# Side-chain swaps in a nanobody against an InsJ-like helix-turn-helix protein

The starting design is a 126-residue nanobody modelled against a largely helical surface of an insertion element IS150 InsJ-like helix-turn-helix domain-containing protein from Nostocales.

Target sequence, possibly one domain of the protein: MTHEANQFQDFESYNVNNGKFLTPFQRKVLLKALQTHLQPEYRRRIEVMLLADRGKSQTHICEILGCSYHMARYWIGVAKAGLAHKWQSVGRIV

Starting nanobody: EVQLVESGGGLVQAGDSLRLSCTASGRTLDDNSIAWFRQAPGKEREFVSVIRLIFATTDYADSVRGRFSISADSAKNTVYLQMNSLKPEDTAVYYCAVSTSLSRGRVRRPSGYDHWGQGTQVTVSS

The two are predicted to dock like this:
């Protein structure tokens, strides 16, 4: 697999909306963040938002990730509000 | 239902490289954890590496970190394990497995996986 092939696939994916809430840019930013060394809490926030964007229910997300109902509900709400970029926030966002 | 087929095993000398492949049919791997485990004679299956395609994240057992690399080709529904700097201790049957769980703790244990391939033998001689 060449670098050019990956960029071509990424370019096509970037120009097509294939998620429920996140823009292609927001999704790329979140995936990039997961490549870094994150505190477990921040990693979980990103994972919730990416799963919700794929159409997974709140109940299914809790089952898949082992996270609390309240935590999943909140971060699904953040994603739906278009505020996924605030995954590192310490206080209330929504 | 999912079927997993491993390939690429063989007999090599210490220091050599091998690339294992695991091709899935019956469902896409995008929303799953896909892992490699290995089992040496007389030992229990041990975790080697896992990839979570939806998150584009990977993890490795300490004994292989820095030497092995897991990757995927979504278009081919295939996961790869590149094994460099092989040692006699790496001799084992290598298994591919899939799980619906994305929990970091559950995916390092064999009991966390609901479907397994038949395995491919890797033998590393001195």
């Amino acid at each position: 697999m060449t670098h050019e092939a990956n960029q071509f696939q990424d370019f096509e994916s970037y120009n097509v909306n294939n998620g429920k809430f996140l823009t292609p840019f927001q999704r790329k930013v979140l995936l990039k963040a997961l490549q870094t060394h994150l505190q477990p809490e921040y990693r979980r926030r990103i994972e919730v938002m990416l799963l919700a964007d794929r159409g997974k229910s709140q109940t299914h997300i809790c089952e898949i990730l082992g996270c609390s109902y309240h935590m999943a509900r909140y971060w699904i709400g953040v994603a739906k509000a278009g505020l996924a970029h605030k995954w590192q926030s310490v206080g209330r966002i929504v | 239902e999912v079927q997993l087929v491993e390939s690429g095993g063989g007999l090599v000398q210490a220091g050599d490289s091998l690339r294992l492949s695991c091709t899935a049919s019956g469902r896409t791997l995008d929303d799953n954890s896909i892992a490699w485990f290995r089992q040496a004679p007389g030992k229990e299956r041990e975790f080697v590496s896992v990839i979570r395609l939806i998150f584009a994240t990977t993890d490795y057992a300490d004994s292989v970190r820095g030497r092995f690399s897991i990757s995927a080709d979504s278009a081919k529904n295939t996961v790869y394990l590149q094994m460099n700097s092989l040692k006699p201790e790496d001799t084992a049957v290598y298994y591919c497995a899939v799980s619906t769980s994305l929990s970091r703790g559950r995916v390092r244990r064999p009991s966390g996986y609901d479907h397994w391939g038949q395995g491919t033998q890797v033998t590393v001689s001195s």

All structures and binding outcomes here come from computational prediction, not measurement. Numbering runs sequentially along each chain and follows no antibody scheme.

In the binder's CDR2, F55 nestles among target L34, E47, L50, L51 and L65, while I54 lies against target R54. In CDR1, D31 forms salt bridges with target R54 and K56. In CDR3, L102 and S103 pair backbone to backbone with target I64, and R104 sits near the like-charged target R43. Each step modifies the parent sequence, meaning the best design so far.

## Step 1: A to R at position 56, S to R at position 103

Binder A56 makes a backbone hydrogen bond to target Q35, as S103 does to target I64. The double swap ranks worse and is dropped. No reliable pose emerges, so contacts cannot explain the result.

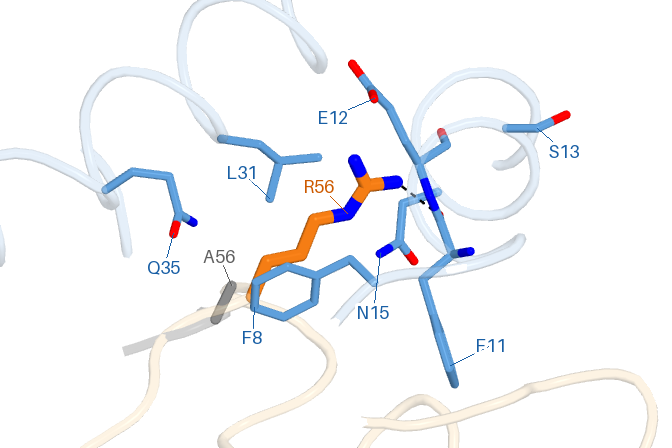
Position 56, A to R, near target F11, L31 and Q35, with the old side chain gray, the new orange and target residues blue. Dashes in these pictures mark polar contacts in a single prediction; only those that persist from model to model count as bonds in the text.

## Step 2: T to V at position 58, T to S at position 100

Binder T58 has no consistent target contact, and T100 grazes target I64. These swaps are predicted to improve binding and enter the parent sequence. V58 rests against target H3 and Q7, while S100 still grazes target I64. Replacing a hydroxyl with a methyl at 58 may encourage this packing, though neither swap is tested alone.

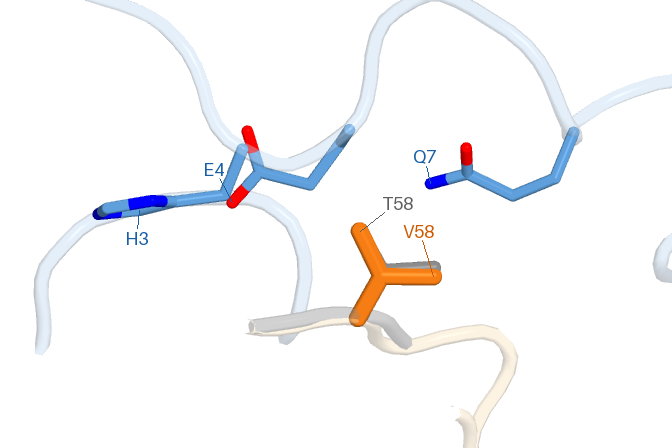
Position 58, T to V, near target H3, E4 and Q7, with the old binder overlaid on the new pose.

## Step 3: D to Y at position 30, I to N at position 54

Binder D30 leans on target Y14, and I54 on target L51 and R54. The variant ranks far worse and is discarded. It cannot be placed reliably, but polar asparagine may be a poor substitute for isoleucine against a leucine.

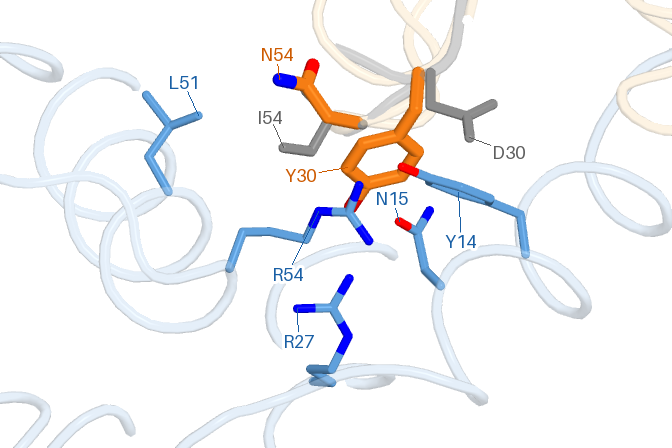
Positions 30, D to Y, and 54, I to N, overlaid on the earlier pose near target Y14, L51 and R54.

## Step 4: R to D at position 52, L to F at position 53

Binder R52 forms a salt bridge with target E47, close to target R43. Binder L53 contacts target F11 and makes a backbone hydrogen bond to target N15. Computed to be unfavorable, the pair is not kept.

In a shifted pose, D52 only brushes target F8, and F53 meets target F8 and Y14. Despite new packing elsewhere, the bridge to target E47 and that from binder D31 to target K56 both disappear, which may outweigh the gains.

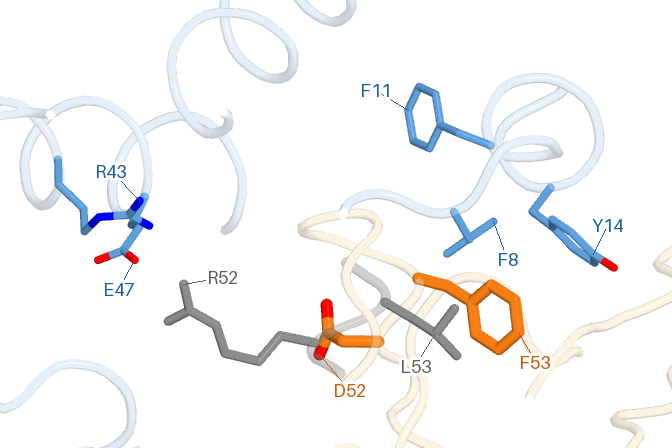
Positions 52, R to D, and 53, L to F, near target F8, Y14, R43 and E47.

## Step 5: D to Y at position 31, S to W at position 100, L to W at position 102

Binder D31 pairs with target R54 and K56, and S100 grazes target I64. Binder L102 contacts target L51 and I64, bonding to the latter's backbone. The swaps are predicted to impair binding severely and are dropped. No dependable pose results, though lost charge pairing and crowding by three aromatic side chains are plausible causes.

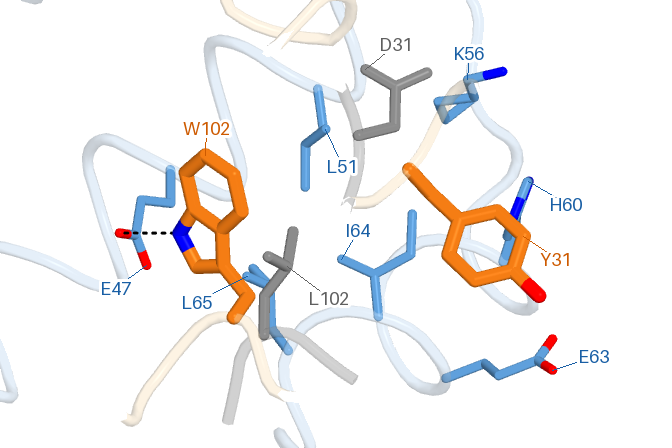
Positions 31, D to Y, and 102, L to W, near target L51, K56 and I64.

## Step 6: A to Q at position 56, S to R at position 103

Binder A56 now touches target F11 besides bonding to target Q35, and S103 only skims target I64 and L65. This combination ranks better and becomes the parent sequence.

Q56 keeps both contacts and reaches target L31, while R103 lies along target L65 and G66. The longer side chains probably cover more surface. Arginine at 103 also features in step 1, which suggests that R56 is the difficulty there, although the parent sequences differ.

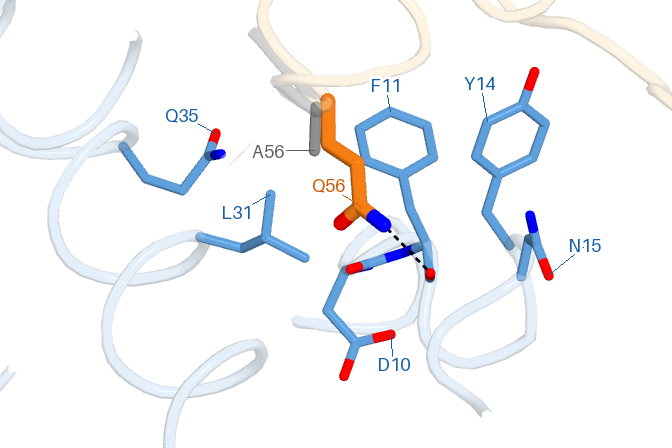
Position 56, A to Q, near target F11, L31 and Q35.

## Step 7: L to V at position 53, R to V at position 103

Binder L53 contacts target Y14, and R103 covers target L65 and G66. The change is computed to be unfavorable, so the parent sequence stands. The pose moves, V53 has no steady partner, and V103 retains only target L65. Valine may be too short at either site.

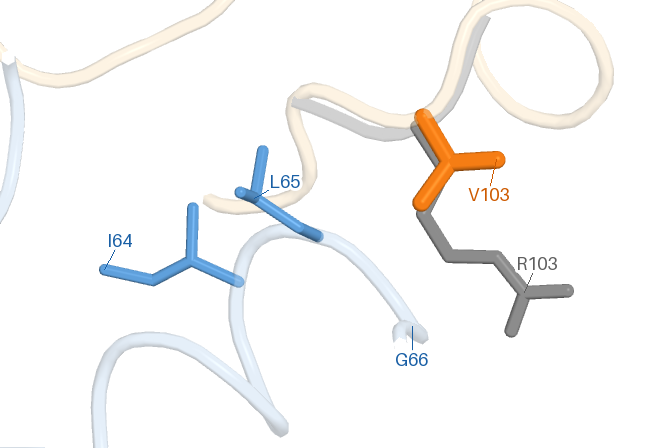
Position 103, R to V, near target I64, L65 and G66.

## Step 8: Q to A at position 56, S to T at position 100

Binder Q56 engages target F11, L31 and Q35, while S100 lightly touches target I64. Restoring both starting residues ranks worse and is not adopted. A56 no longer reaches target L31, T100 remains marginal, and the shifted pose breaks binder R52's bridge to target E47. The two lost contacts may account for the decline.

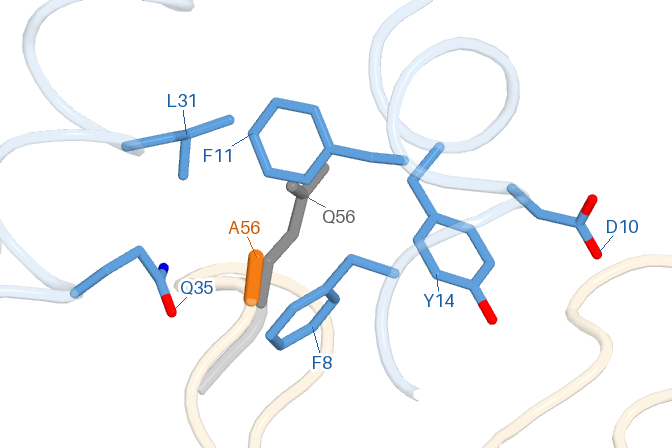
Position 56, Q to A, near target F11, L31 and Q35.

## Step 9: S to T at position 101, G to S at position 105

Binder S101 scarcely reaches target I64, and G105 has no regular partner. The pair is computed to be favorable and is carried forward. T101 hydrogen-bonds to the backbone of target I64, while S105 gains no contact. Binder R103 adds a backbone bond to target I64, and binder R65 meets target H3. Both swaps may restrict CDR3's flexibility, helping it align with the target.

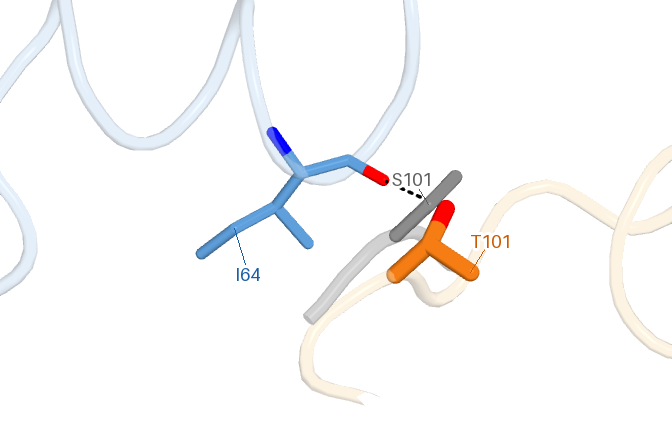
Position 101, S to T, beside target I64.

## Step 10: L to M at position 53, Q to A at position 56, T to N at position 57

Binder L53 contacts target F11 and Y14, Q56 engages target F11, L31 and Q35, and T57 rests on target L34. Ranking far worse, the trio is discarded. In an altered pose, M53 merely brushes target Y14, A56 loses target L31, and N57 only grazes target F8. Thinner packing across CDR2 is the likely cause.

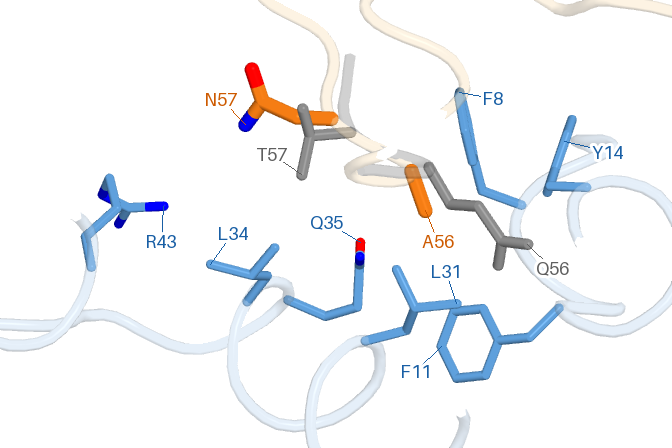
Positions 56, Q to A, and 57, T to N, near target F8, L31, L34 and Q35.

## Step 11: I to W at position 51, R to K at position 104, R to S at position 108

Binder I51 touches target F11, R104 lies against target R43, and R108 has no stable contact. The set is predicted to impair binding greatly and is dropped.

W51 contacts target F11 and Y14. K104, still near target R43, forms a salt bridge with target E47, while binder R52 loses its own. That exchange may be costly, or tryptophan may strain the base of CDR2, but the contacts do not settle the cause.

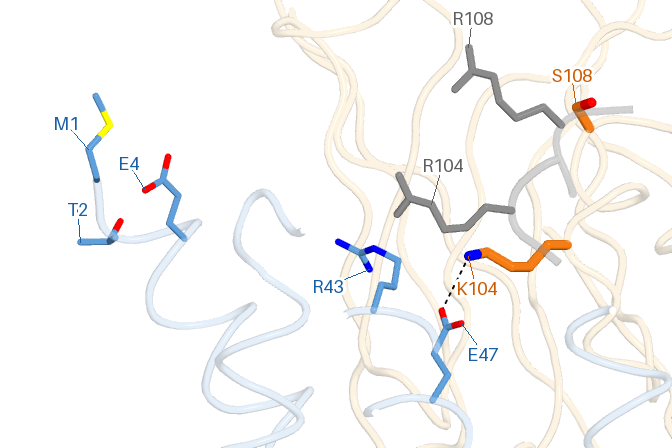
Positions 104, R to K, and 108, R to S, near target E4, R43 and E47.

## Step 12: D to S at position 31, I to N at position 51, L to F at position 102

Binder D31 bridges to target R54 and K56, I51 meets target F11, and L102 sits against target L51 and I64. The result is computed to be strongly unfavorable, leaving the parent sequence unchanged. Without a trustworthy pose, lost charge at 31, added polarity at 51 and extra bulk at 102 all remain possible explanations.

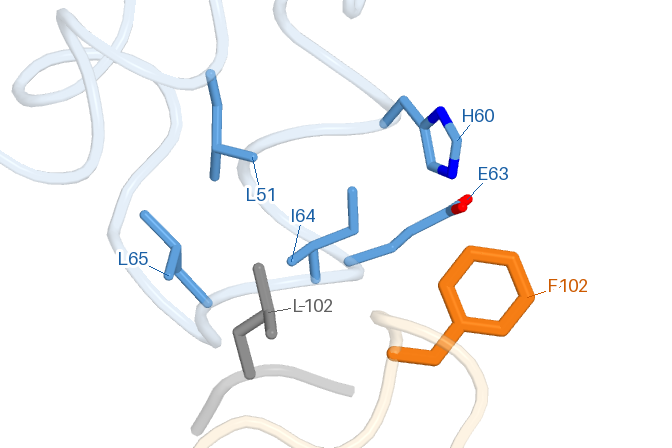
Position 102, L to F, overlaid on the earlier pose near target L51, I64 and L65.

## Step 13: D to I at position 30, S to F at position 100

Binder D30 contacts target Y14, and S100 skims target I64. This variant ranks worse and is set aside. I30 touches target Y14 and R54, but F100 adds nothing despite its size. Binder R103 loses its backbone bond to target I64, and binder R65 leaves target H3, perhaps outweighing the added packing.

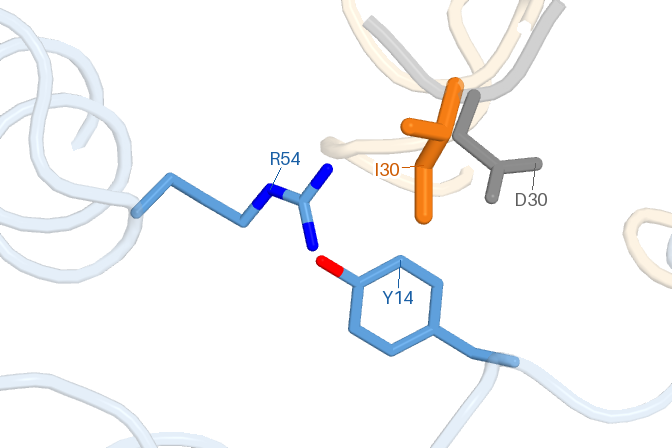
Position 30, D to I, near target Y14 and R54.

## Step 14: D to W at position 31, R to Q at position 104

Binder D31 pairs with target R54 and K56, while R104 abuts target R43. Together the swaps are predicted to impair binding sharply, and neither is kept. The pose shifts, with W31 lying against target R54 and K56 and Q104 hardly reaching target R43. Relieving a like-charge contact apparently cannot repay the loss of two salt bridges.

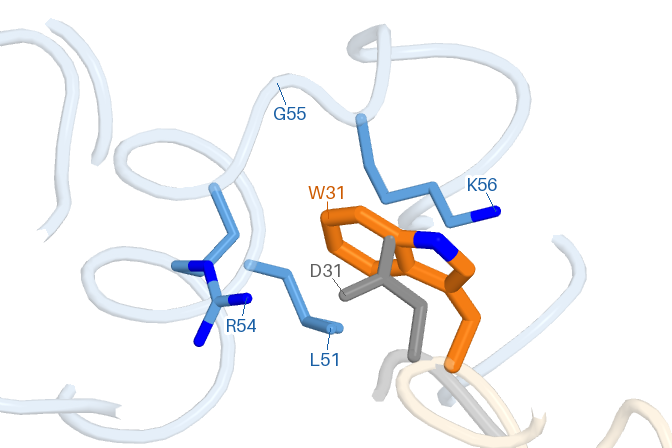
Position 31, D to W, near target R54 and K56.

## Step 15: I to V at position 51, I to K at position 54

Binder I51 rests on target F11, and I54 on target L51 and R54. The pair ranks far worse and is abandoned. No pose is dependable, but lysine at 54 would plausibly put a positive charge beside target R54 where a nonpolar group fitted.

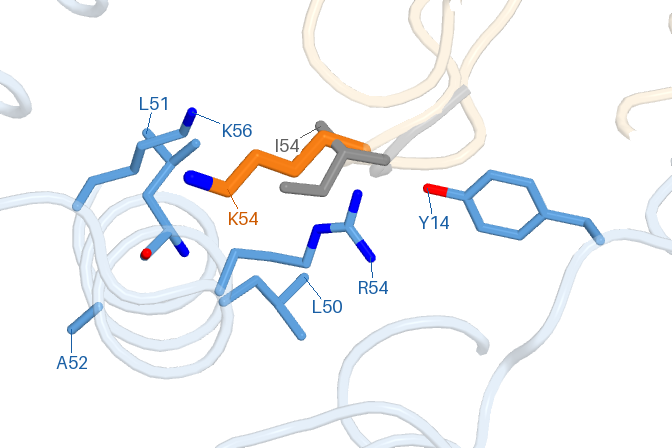
Position 54, I to K, overlaid on the earlier pose near target L51, R54 and K56.

## Step 16: S to A at position 33, I to V at position 34, V to L at position 107

None of these binder residues contacts the target consistently. The swaps are computed to be favorable and are retained. The new residues also lack steady contacts, and in the shifted pose binder I51 and Q56 leave target F11, while binder R65 leaves target H3. Contacts do not explain the gain, which might reflect packing within the nanobody.

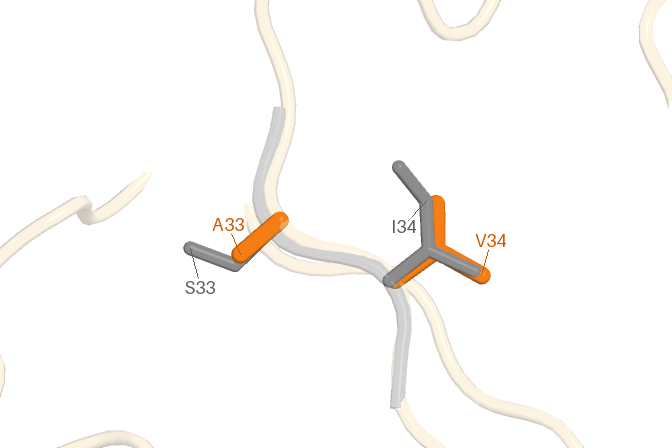
Positions 33, S to A, and 34, I to V, with no target residue close enough to draw.

## The resulting design and what the target favors

The step 16 design is the best overall. It ranks far better than the start and has a confidently predicted interface. Its new residues are A33, V34, Q56, V58, S100, T101, R103, S105 and L107.

Final nanobody: EVQLVESGGGLVQAGDSLRLSCTASGRTLDDNAVAWFRQAPGKEREFVSVIRLIFQTVDYADSVRGRFSISADSAKNTVYLQMNSLKPEDTAVYYCAVSSTLRRSRLRRPSGYDHWGQGTQVTVSS

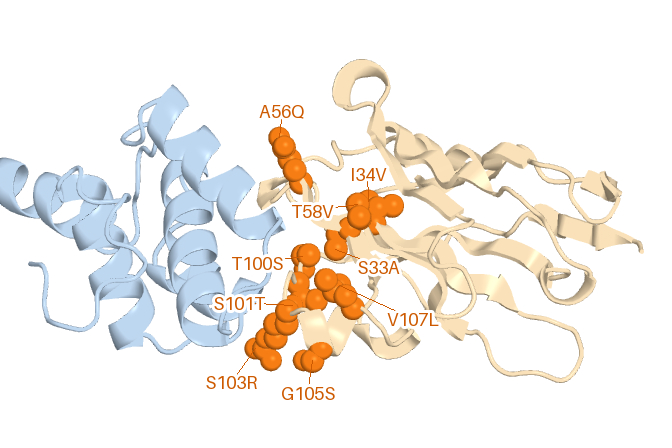
The final complex, with the target pale blue, the binder pale orange and side chains that differ from the start as orange spheres.

The predictions favor a nonpolar center, with binder F55 among target L34, L50, L51 and L65, and binder I54 against target L51 and R54. Complementary charges flank it: binder D31 faces target R54 and K56, and binder R52 faces target E47. Glutamine at 56 and threonine at 57 extend CDR2 over target L31, L34 and Q35. In CDR3, threonine at 101 and leucine at 102 hydrogen-bond to the backbone of target I64, while a long arginine at 103 covers target L65 and G66.

The predictions disfavor designs that remove the acid at binder position 31, reverse the charge at 52, make 54 polar, cut back Q56 or R103, or place aromatics at 100 or 102. Because every step combines swaps and F55 is never varied, these preferences for single positions remain inferences.